# Side-chain replacements in a minibinder against an OmpR/PhoB-type domain-containing protein

The target was an OmpR/PhoB-type domain-containing protein.

Target sequence: MPEIKLYGYMLYDTLEYRISTRTLINIKNGKIKRLGETKARLFNYLLEHAEAKYIADETLYQQVFENNGLRCSKSYLWAMIRQIHAAFLSVGYDRAPLKRYEGKGYVIDQDSIKKFYVMETANLTDIT

Starting binder sequence: MTLKFVKKSNGKTRYVFEAPKKDEEEALEEIAEMLINLGFDEYSALVKNKGDTVIIDIIAKKFQ

Modelled complex:
């Protein structure tokens, strides 16, 4: 029957993040910013685990960077997070919906995100 | 799952449902079948986690 596809996320109710193209789109002003591959992998991981209490730095080192052939230090992770925040600034928001958690890791602000599914109903019997 | 709100406006109908979080995928499938049976051609869903429940906000359109 109909297929349900996770298209991306609505952030702050007006900012669309498209997973497949790694693109932030501000629907109100039309500003667009594409994330680099590594930053998108980091942001996607955080979004996919938004329900966790937090995601530890060490988990991010392993799952986002080292498993993808990249060295990661605390300062490199911090730089990537800062660059994600800068991407949001470029589309009209002062920061991404994530926070440092008690010096240990990062957490997504779940109140700022909604999963965005798109579906077209296939109607093979309604040919005009 | 529980229908919380419905509003028809300018060729679009908005539905808001609430469901247990564990049932999110099943609820989305049931909603899709309902919308097909009601003759909608397209819909989108925004899903927000709210503790042990999810809020599913639907915009459905008759298309073409």
């Amino acid at each position: 029957m109909p297929e349900i596809k996770l298209y991306g996320y609505m952030l702050y109710d007006t900012l669309e993040y498209r997973i497949s193209t790694r693109t932030l789109i501000n629907i109100k002003n039309g500003k667009i910013k594409r994330l680099g591959e590594t930053k998108a992998r980091l942001f996607n991981y955080l979004l996919e685990h938004a329900e966790a209490k937090y995601i530890a730095d060490e988990t991010l080192y392993q799952q986002v960077f080292e498993n993808n052939g990249l060295r990661c230090s605390k300062s490199y992770l911090w730089a990537m997070i800062r660059q994600i925040h800068a991407a949001f600034l470029s589309v009209g928001y002062d920061r991404a919906p994530l926070k440092r958690y008690e010096g240990k890791g990062y957490v997504i602000d779940q109140d700022s995100i909604k999963k965005f599914y798109v579906m077209e109903t296939a109607n093979l019997t309604d040919i005009t | 799952m529980t229908l919380k709100f419905v509003k028809k406006s300018n060729g679009k109908t908005r539905y808001v449902f609430e469901a247990p979080k564990k049932d999110e995928e099943e609820a989305l499938e049931e909603i899709a079948e309902m919308l097909i049976n009601l003759g909608f051609d397209e819909y989108s869903a925004l899903v927000k986690n709210k503790g042990d429940t999810v809020i599913i906000d639907i915009i459905a359109k008759k298309f073409q």

All structures and binding changes described here were predicted by computation, not observed in experiments.

## Round 1: A45Y

The starting design served as the first template, the best design so far. Its A45, on strand 3, formed a backbone hydrogen bond with target Y117 and was replaced by tyrosine.

A45Y was predicted to lower affinity and was discarded. No reliable bound arrangement emerged, suggesting that a large ring did not fit where the two backbones paired.

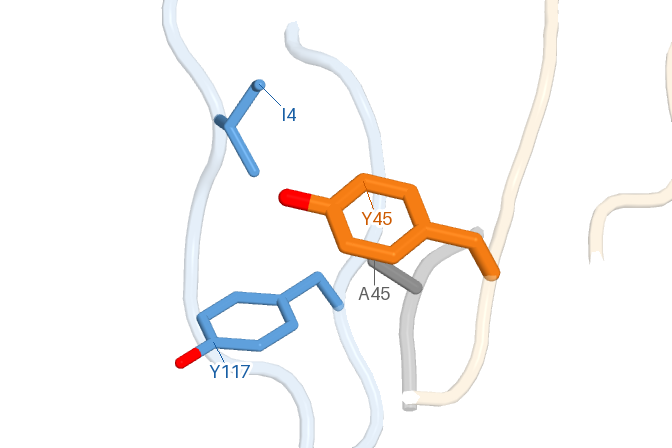
Binder replacement A45Y near target I4 and Y117, with the old side chain gray, the new one orange and target residues blue. Throughout, dashed lines are the polar contacts of just the one model drawn; the text goes by what most predictions agree on, which may be fewer bonds.

## Round 2: E24D+K48R

Binder E24, on helix 1, made a salt bridge with target K115 and a hydrogen bond to target Y117. Binder K48, on strand 3, rested against target K114. Both replacements conserved charge.

In the model, E24D+K48R performed worse than the template and was dropped. The variant could not be placed with confidence. The shorter aspartate may have failed to reach its partners, although the arginine could also have contributed.

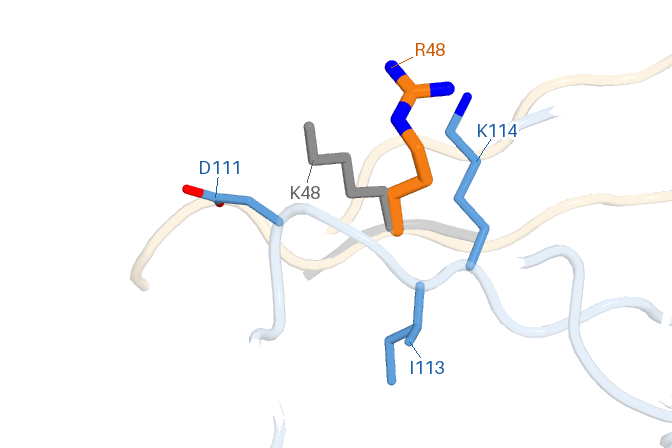
Binder K48R, superimposed on the template's pose, with target D111, I113 and K114.

## Round 3: N49S

Binder N49, on strand 3, was hydrogen-bonded to target E51 and was shortened to serine.

With N49S applied, binding was expected to remain about the same, and the template was retained. Serine also bonded to target E51, so a smaller polar group apparently sufficed.

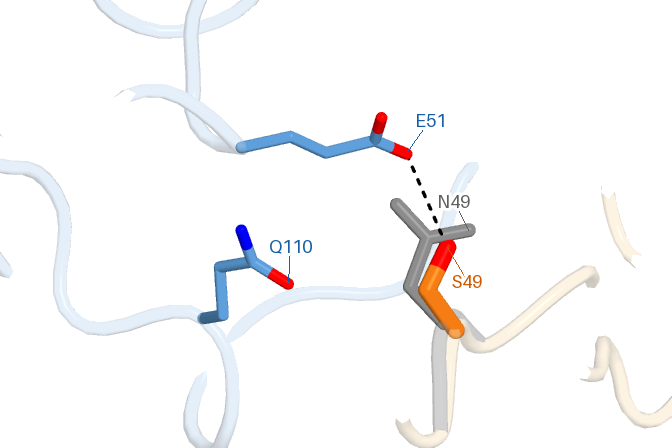
Binder N49S with target E51 and Q110.

## Round 4: N49H

The same binder asparagine, the partner of target E51, was next exchanged for histidine.

The computed strength of binding shrank, and asparagine stayed. No dependable complex was obtained. Since serine had been tolerated, the bulk or bonding geometry of the imidazole ring was a plausible obstacle.

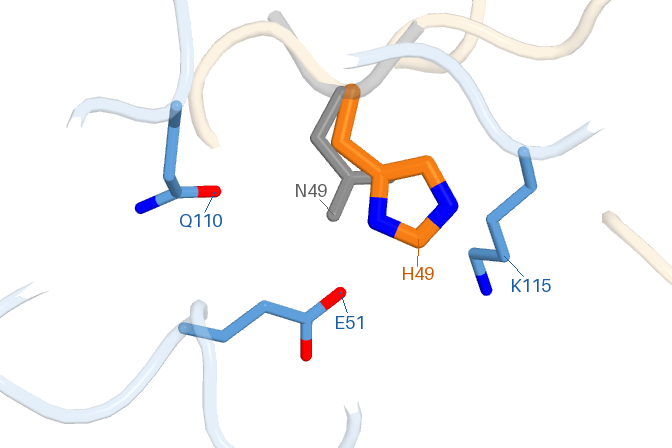
Binder N49H, overlaid on the template's pose, with target E51, Q110 and K115.

## Round 5: L28V+E29P

These replacements fell side by side on binder helix 1, where L28 lay against target I4 and Y117, and E29 only grazed target I4.

Predicted binding deteriorated relative to the template, and neither was kept. The variant's position on the target was uncertain. Proline lacks the amide hydrogen that a helix uses, while valine is shorter than leucine and less suited to helices, so either could have disturbed this face.

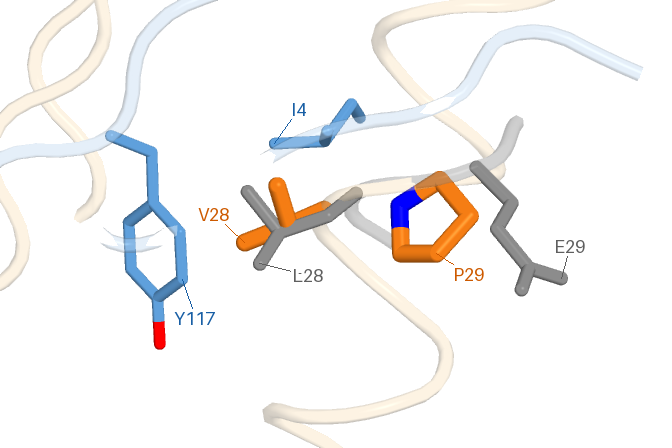
Binder L28V+E29P with target I4 and Y117.

## Round 6: E33N+Y43I

Binder E33, on helix 1, made marginal contact with target M1. Binder Y43, on strand 3, packed against target M119 and shared a backbone hydrogen bond with it.

E33N+Y43I was predicted to enhance affinity greatly and became the template. Binder N33 now met target P2, and I43 preserved both interactions with target M119, although binder L46 lost contact with target M10. An aliphatic side chain may have fitted the methionine better, or removing a charge near the proline may have helped; the two effects were not separated.

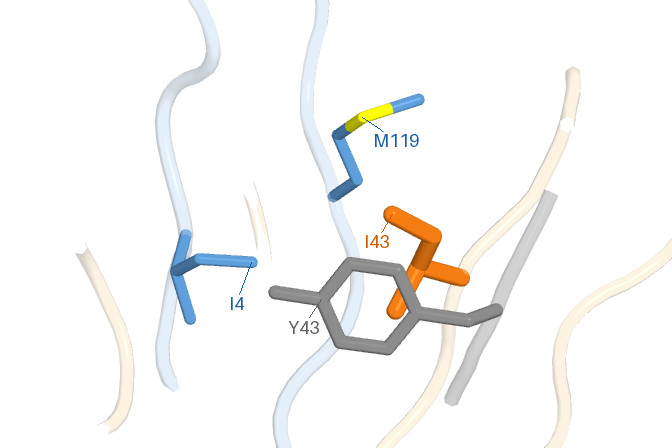
Binder Y43I with target I4 and M119.

## Round 7: E24D+D41A

Binder E24, which bonded to target K115 and Y117, was shortened to aspartate. Binder D41, a strand 3 residue without a stable target contact, became alanine.

The modelled variant performed worse than the template and was set aside. D24 held neither of the glutamate's partners, and A41 merely brushed target M119 and T121. The lost salt bridge and hydrogen bond offered the likelier explanation.

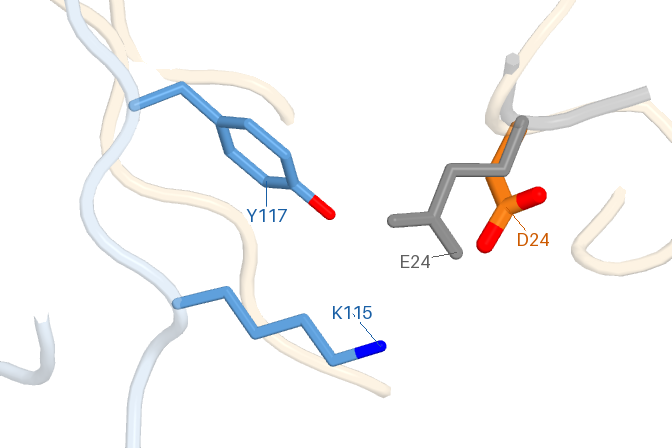
Binder E24D with target K115 and Y117.

## Round 8: L46R

Binder L46, on strand 3, lay against target K114 and F116. It was replaced by arginine.

With L46R in place, binding was expected to weaken sharply, so leucine was retained. The model found no convincing bound arrangement. A long, positively charged side chain probably suited neither the nonpolar packing nor the neighboring target lysine.

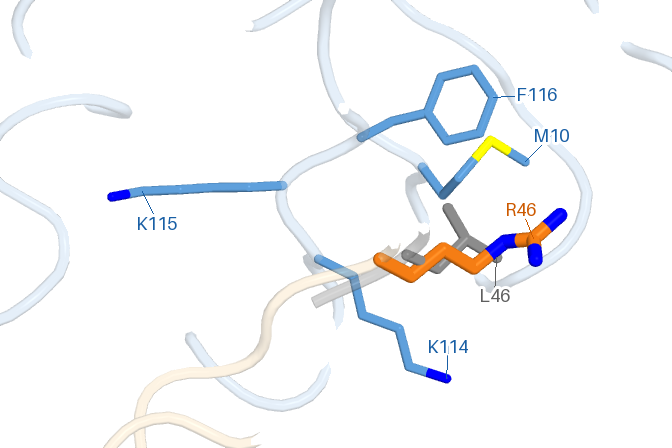
Binder L46R with target M10, K114, K115 and F116.

## Round 9: E29Q

In this template, E29 on binder helix 1 had no persistent contact with the target. Glutamine preserved its size but removed its charge.

The predicted strength of binding grew, and E29Q was carried forward. Q29 formed hydrogen bonds to the backbone of target P2 and I4, while binder A32 lost its contact with that proline. Unlike a carboxylate, an amide can donate hydrogen bonds to backbone carbonyls, and it is less costly to bury. Either property could have explained the gain.

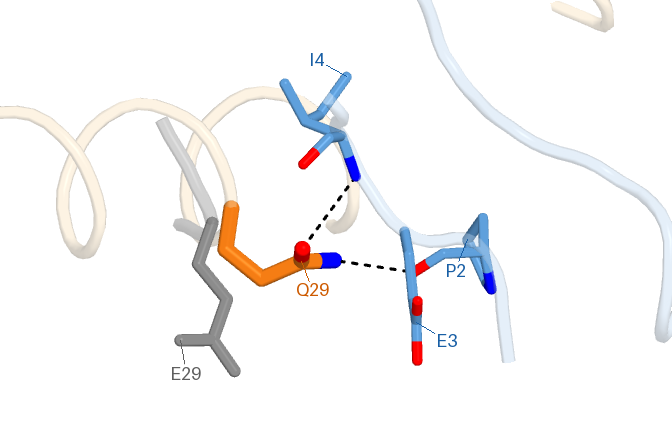
Binder E29Q with target P2, E3 and I4.

## Round 10: L46Y+K48Q

Both replacements lay on binder strand 3, where L46 contacted target K114 and F116, and K48 also touched target K114.

Modelled binding deteriorated, leaving the template unchanged. Y46 packed against target M10 and F116 but left K114, which binder Q48 still touched. Binder N33 and S44 gained contacts with target P2 and F116, respectively, whereas target I4 lost its packing with binder L28 and its hydrogen bond from binder Q29. The larger ring may have shifted the binder unfavorably, although its role was not isolated.

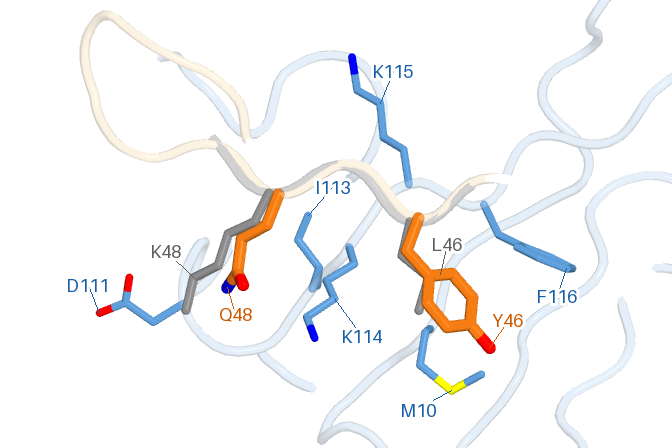
Binder L46Y+K48Q with target M10, D111, I113, K114, K115 and F116.

## Round 11: E25M+S44T

Binder E25, on helix 1, had no lasting target contact, and binder S44, on strand 3, only skimmed target F116, Y117 and V118.

E25M+S44T was predicted to enhance affinity and became the template. M25 settled against target I4 and Y117, and T44 against target F116. Binder Q29 exchanged its hydrogen bond to target I4 for packing, and binder A32 regained target P2. Binder L28 and I36 lost contact with target I4 and M119, respectively. The added nonpolar surface presumably outweighed these losses.

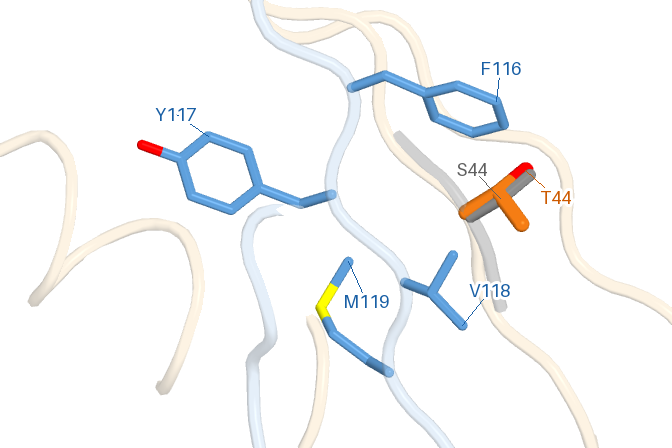
Binder S44T with target F116, Y117, V118 and M119.

## Round 12: I43E+L46E

Glutamate replaced two aliphatic residues on binder strand 3: I43, which paired with and packed against target M119, and L46, which touched target K114 and F116.

In the computation, this variant performed far worse than the template and was rejected. The contacts alone did not explain the decline. E43 kept both interactions, E46 added packing with target M10 and a salt bridge to target K114, and binder L28 regained target I4. The cost of stripping water from carboxylates beside nonpolar groups may have dominated.

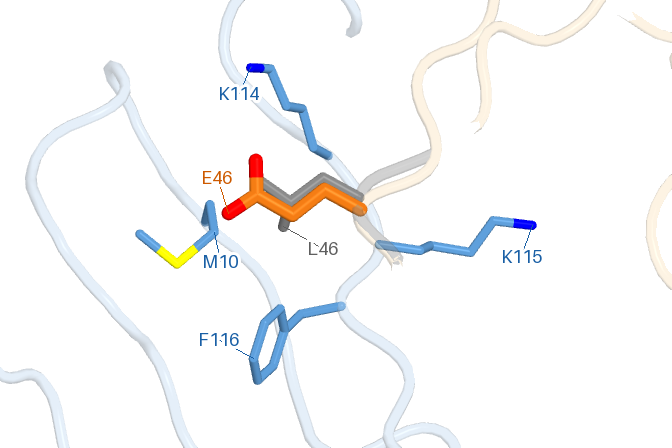
Binder L46E with target M10, K114, K115 and F116.

## Round 13: A32V+A45Q

Two binder alanines were enlarged. A32, on helix 1, sat against target P2 and M119, while A45 paired with the backbone of target Y117.

With both replacements applied, binding was expected to weaken greatly, and the alanines stayed. No trustworthy complex emerged. Crowding at binder position 45 would have been consistent with A45Y, but valine might also have overfilled its site.

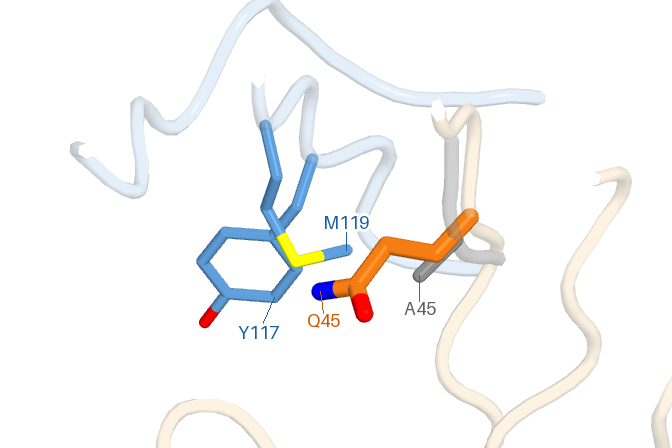
Binder A45Q, superimposed on the template's pose, with target Y117 and M119.

## Round 14: T44S+I58V

Binder T44, which packed against target F116, reverted to serine. Binder I58, on strand 4 and in faint contact with target M119, became valine.

The computed strength of binding held at about the same level, and the template stood. S44 only brushed target F116, Y117 and V118, and V58 had no stable contact. This tolerance suggested that M25 had supplied more of the gain in round 11, though no single replacement confirmed it.

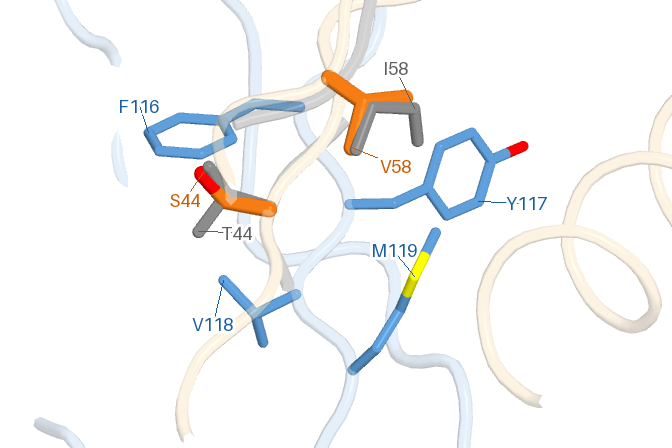
Binder T44S+I58V with target F116, Y117, V118 and M119.

## Round 15: I36Q+I58V

Binder I36, on helix 1, rested against target P2 and T121. Its replacement by glutamine accompanied the same shortening of binder I58 near target M119.

Predicted binding held roughly steady, and neither replacement was adopted. Q36 kept both contacts, while V58 again lacked a steady partner. Glutamine's methylene groups probably provided enough packing at this position.

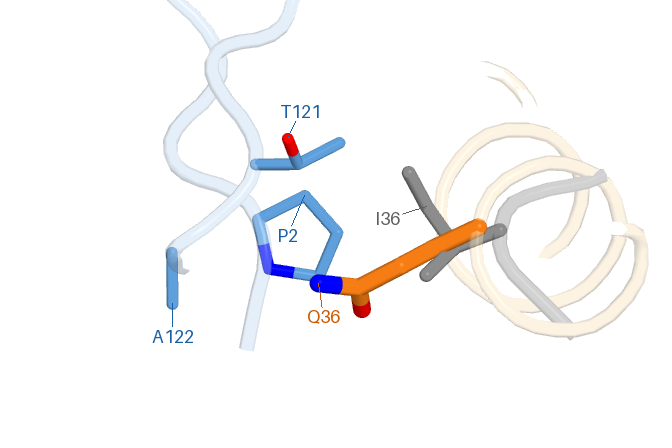
Binder I36Q with target P2, T121 and A122.

## Round 16: E24D

Binder E24, still linked to target K115 and Y117, was now changed to aspartate on its own.

E24D was predicted to lower affinity severely and was discarded. D24 made no lasting target contact, and binder M25 lost its packing against target I4. Because the charge was unchanged, the result pointed to reach: one methylene fewer apparently left the carboxylate short of both partners.

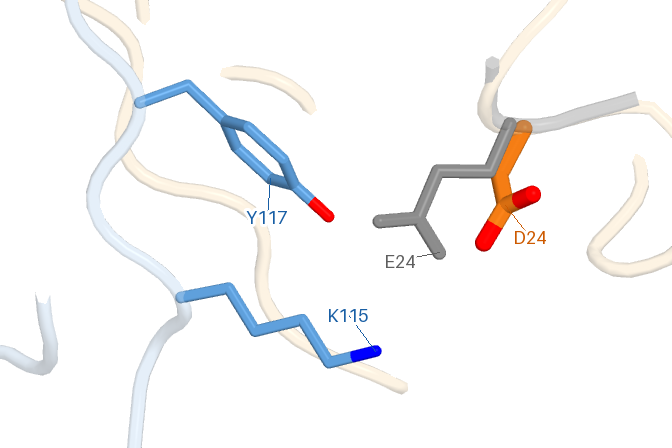
Binder E24D beside target K115 and Y117.

## Round 17: E24G+A45T

Glycine replaced binder E24, the partner of target K115 and Y117. Threonine replaced binder A45, whose backbone bonded to that of target Y117.

The modelled variant performed far worse than the template and was dropped. It could not be positioned reliably. Glycine removed the carboxylate and may have loosened the helix, while branched threonine may have crowded the paired strands.

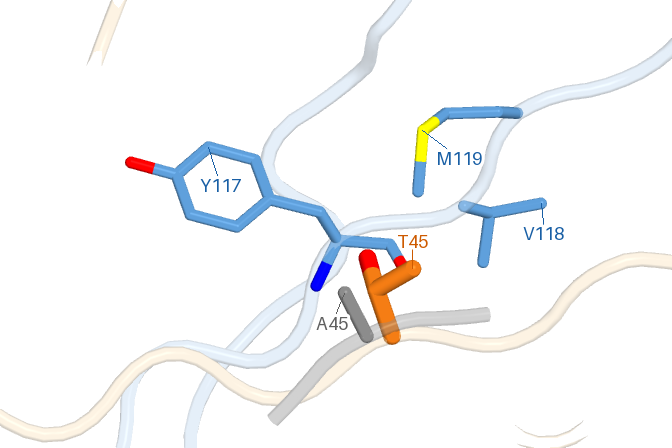
Binder A45T, overlaid on the template's pose, with target Y117, V118 and M119.

## Round 18: Q29I+I43M

Binder Q29 bonded to the backbone of target P2 and packed against target I4, while binder I43 engaged target M119. They became isoleucine and methionine, respectively.

With Q29I+I43M applied, binding was expected to stay essentially unchanged, and the template was kept. I29 lost the hydrogen bond but still touched target I4, and M43 retained both backbone pairing and packing. An uncharged residue at binder position 29 therefore seemed to matter more than that particular bond, although the replacements could have offset each other.

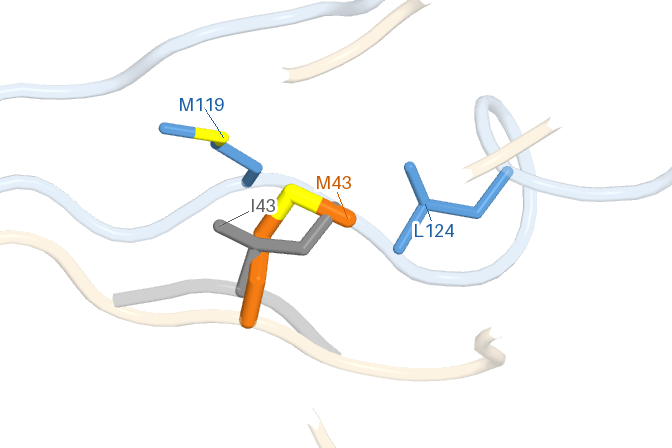
Binder I43M with target M119 and L124.

## Round 19: I43F

Binder I43, paired with and packed against target M119, was replaced by phenylalanine.

The predicted strength of binding shrank, and isoleucine remained. F43 kept both interactions, so the contacts gave no direct explanation. Together with the earlier tyrosine and methionine results, this hinted that a flat, rigid ring fitted less well than an aliphatic chain.

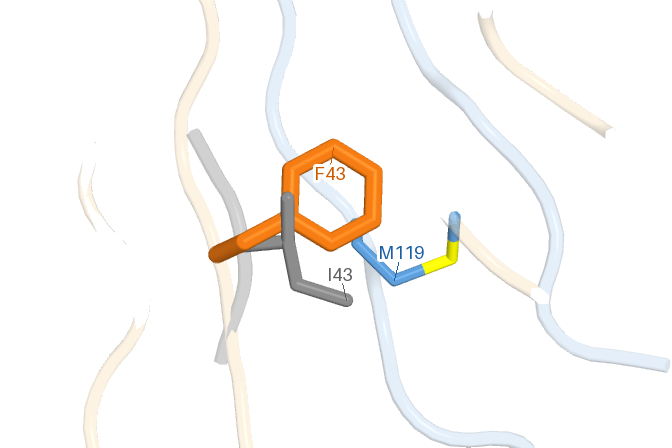
Binder I43F with target M119.

## The final design

The best design was the template from round 11, carrying E25M+E29Q+E33N+Y43I+S44T. It was predicted to bind far better than the starting design, and its interface was modelled with confidence.

Final binder sequence: MTLKFVKKSNGKTRYVFEAPKKDEMEALQEIANMLINLGFDEITALVKNKGDTVIIDIIAKKFQ

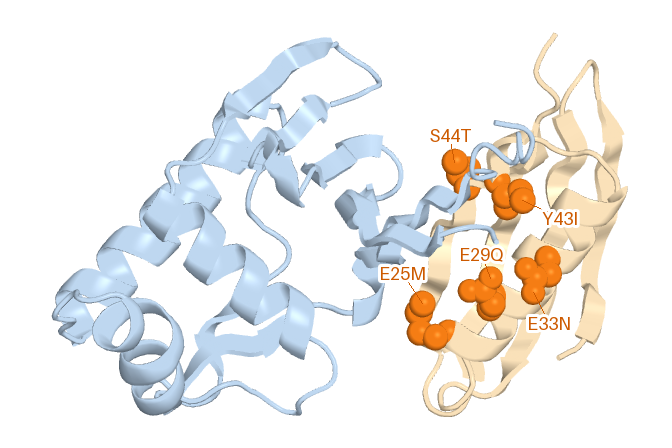
The final complex, with the target pale blue, the binder pale orange and side chains that differ from the start as orange spheres.

## What the predictions favored

The predictions favored a binder strand paired with the target's strand, with backbone hydrogen bonds joining binder positions 43, 45 and 47 to target M119, Y117 and K115. Binder position 43 suited isoleucine, and apparently methionine, better than an aromatic ring. Position 45 favored alanine, since every variant with a larger residue there fared worse. Position 46 favored leucine against target K114 and F116, and variants that put charge there fared far worse, even when a salt bridge formed.

On binder helix 1, position 24 called for the full length of glutamate to reach target K115 and Y117. Beyond it, the predictions favored an uncharged face, with binder M25, L28, Q29, A32 and I36 covering target P2, I4, Y117, M119 and T121. Target E51 was met by a salt bridge from binder K21, which was never varied, and by a small hydrogen-bond donor at binder position 49, either asparagine or serine. Binder positions 36, 44 and 58 appeared tolerant of the replacements tried.

In the binder, the predictions argued against shortening E24, enlarging A45, and placing a ring at position 43 or 49 or a charge at 46. Charge at 43, tyrosine at 46 and proline within the helix also looked unfavorable, although each was tested only alongside another replacement.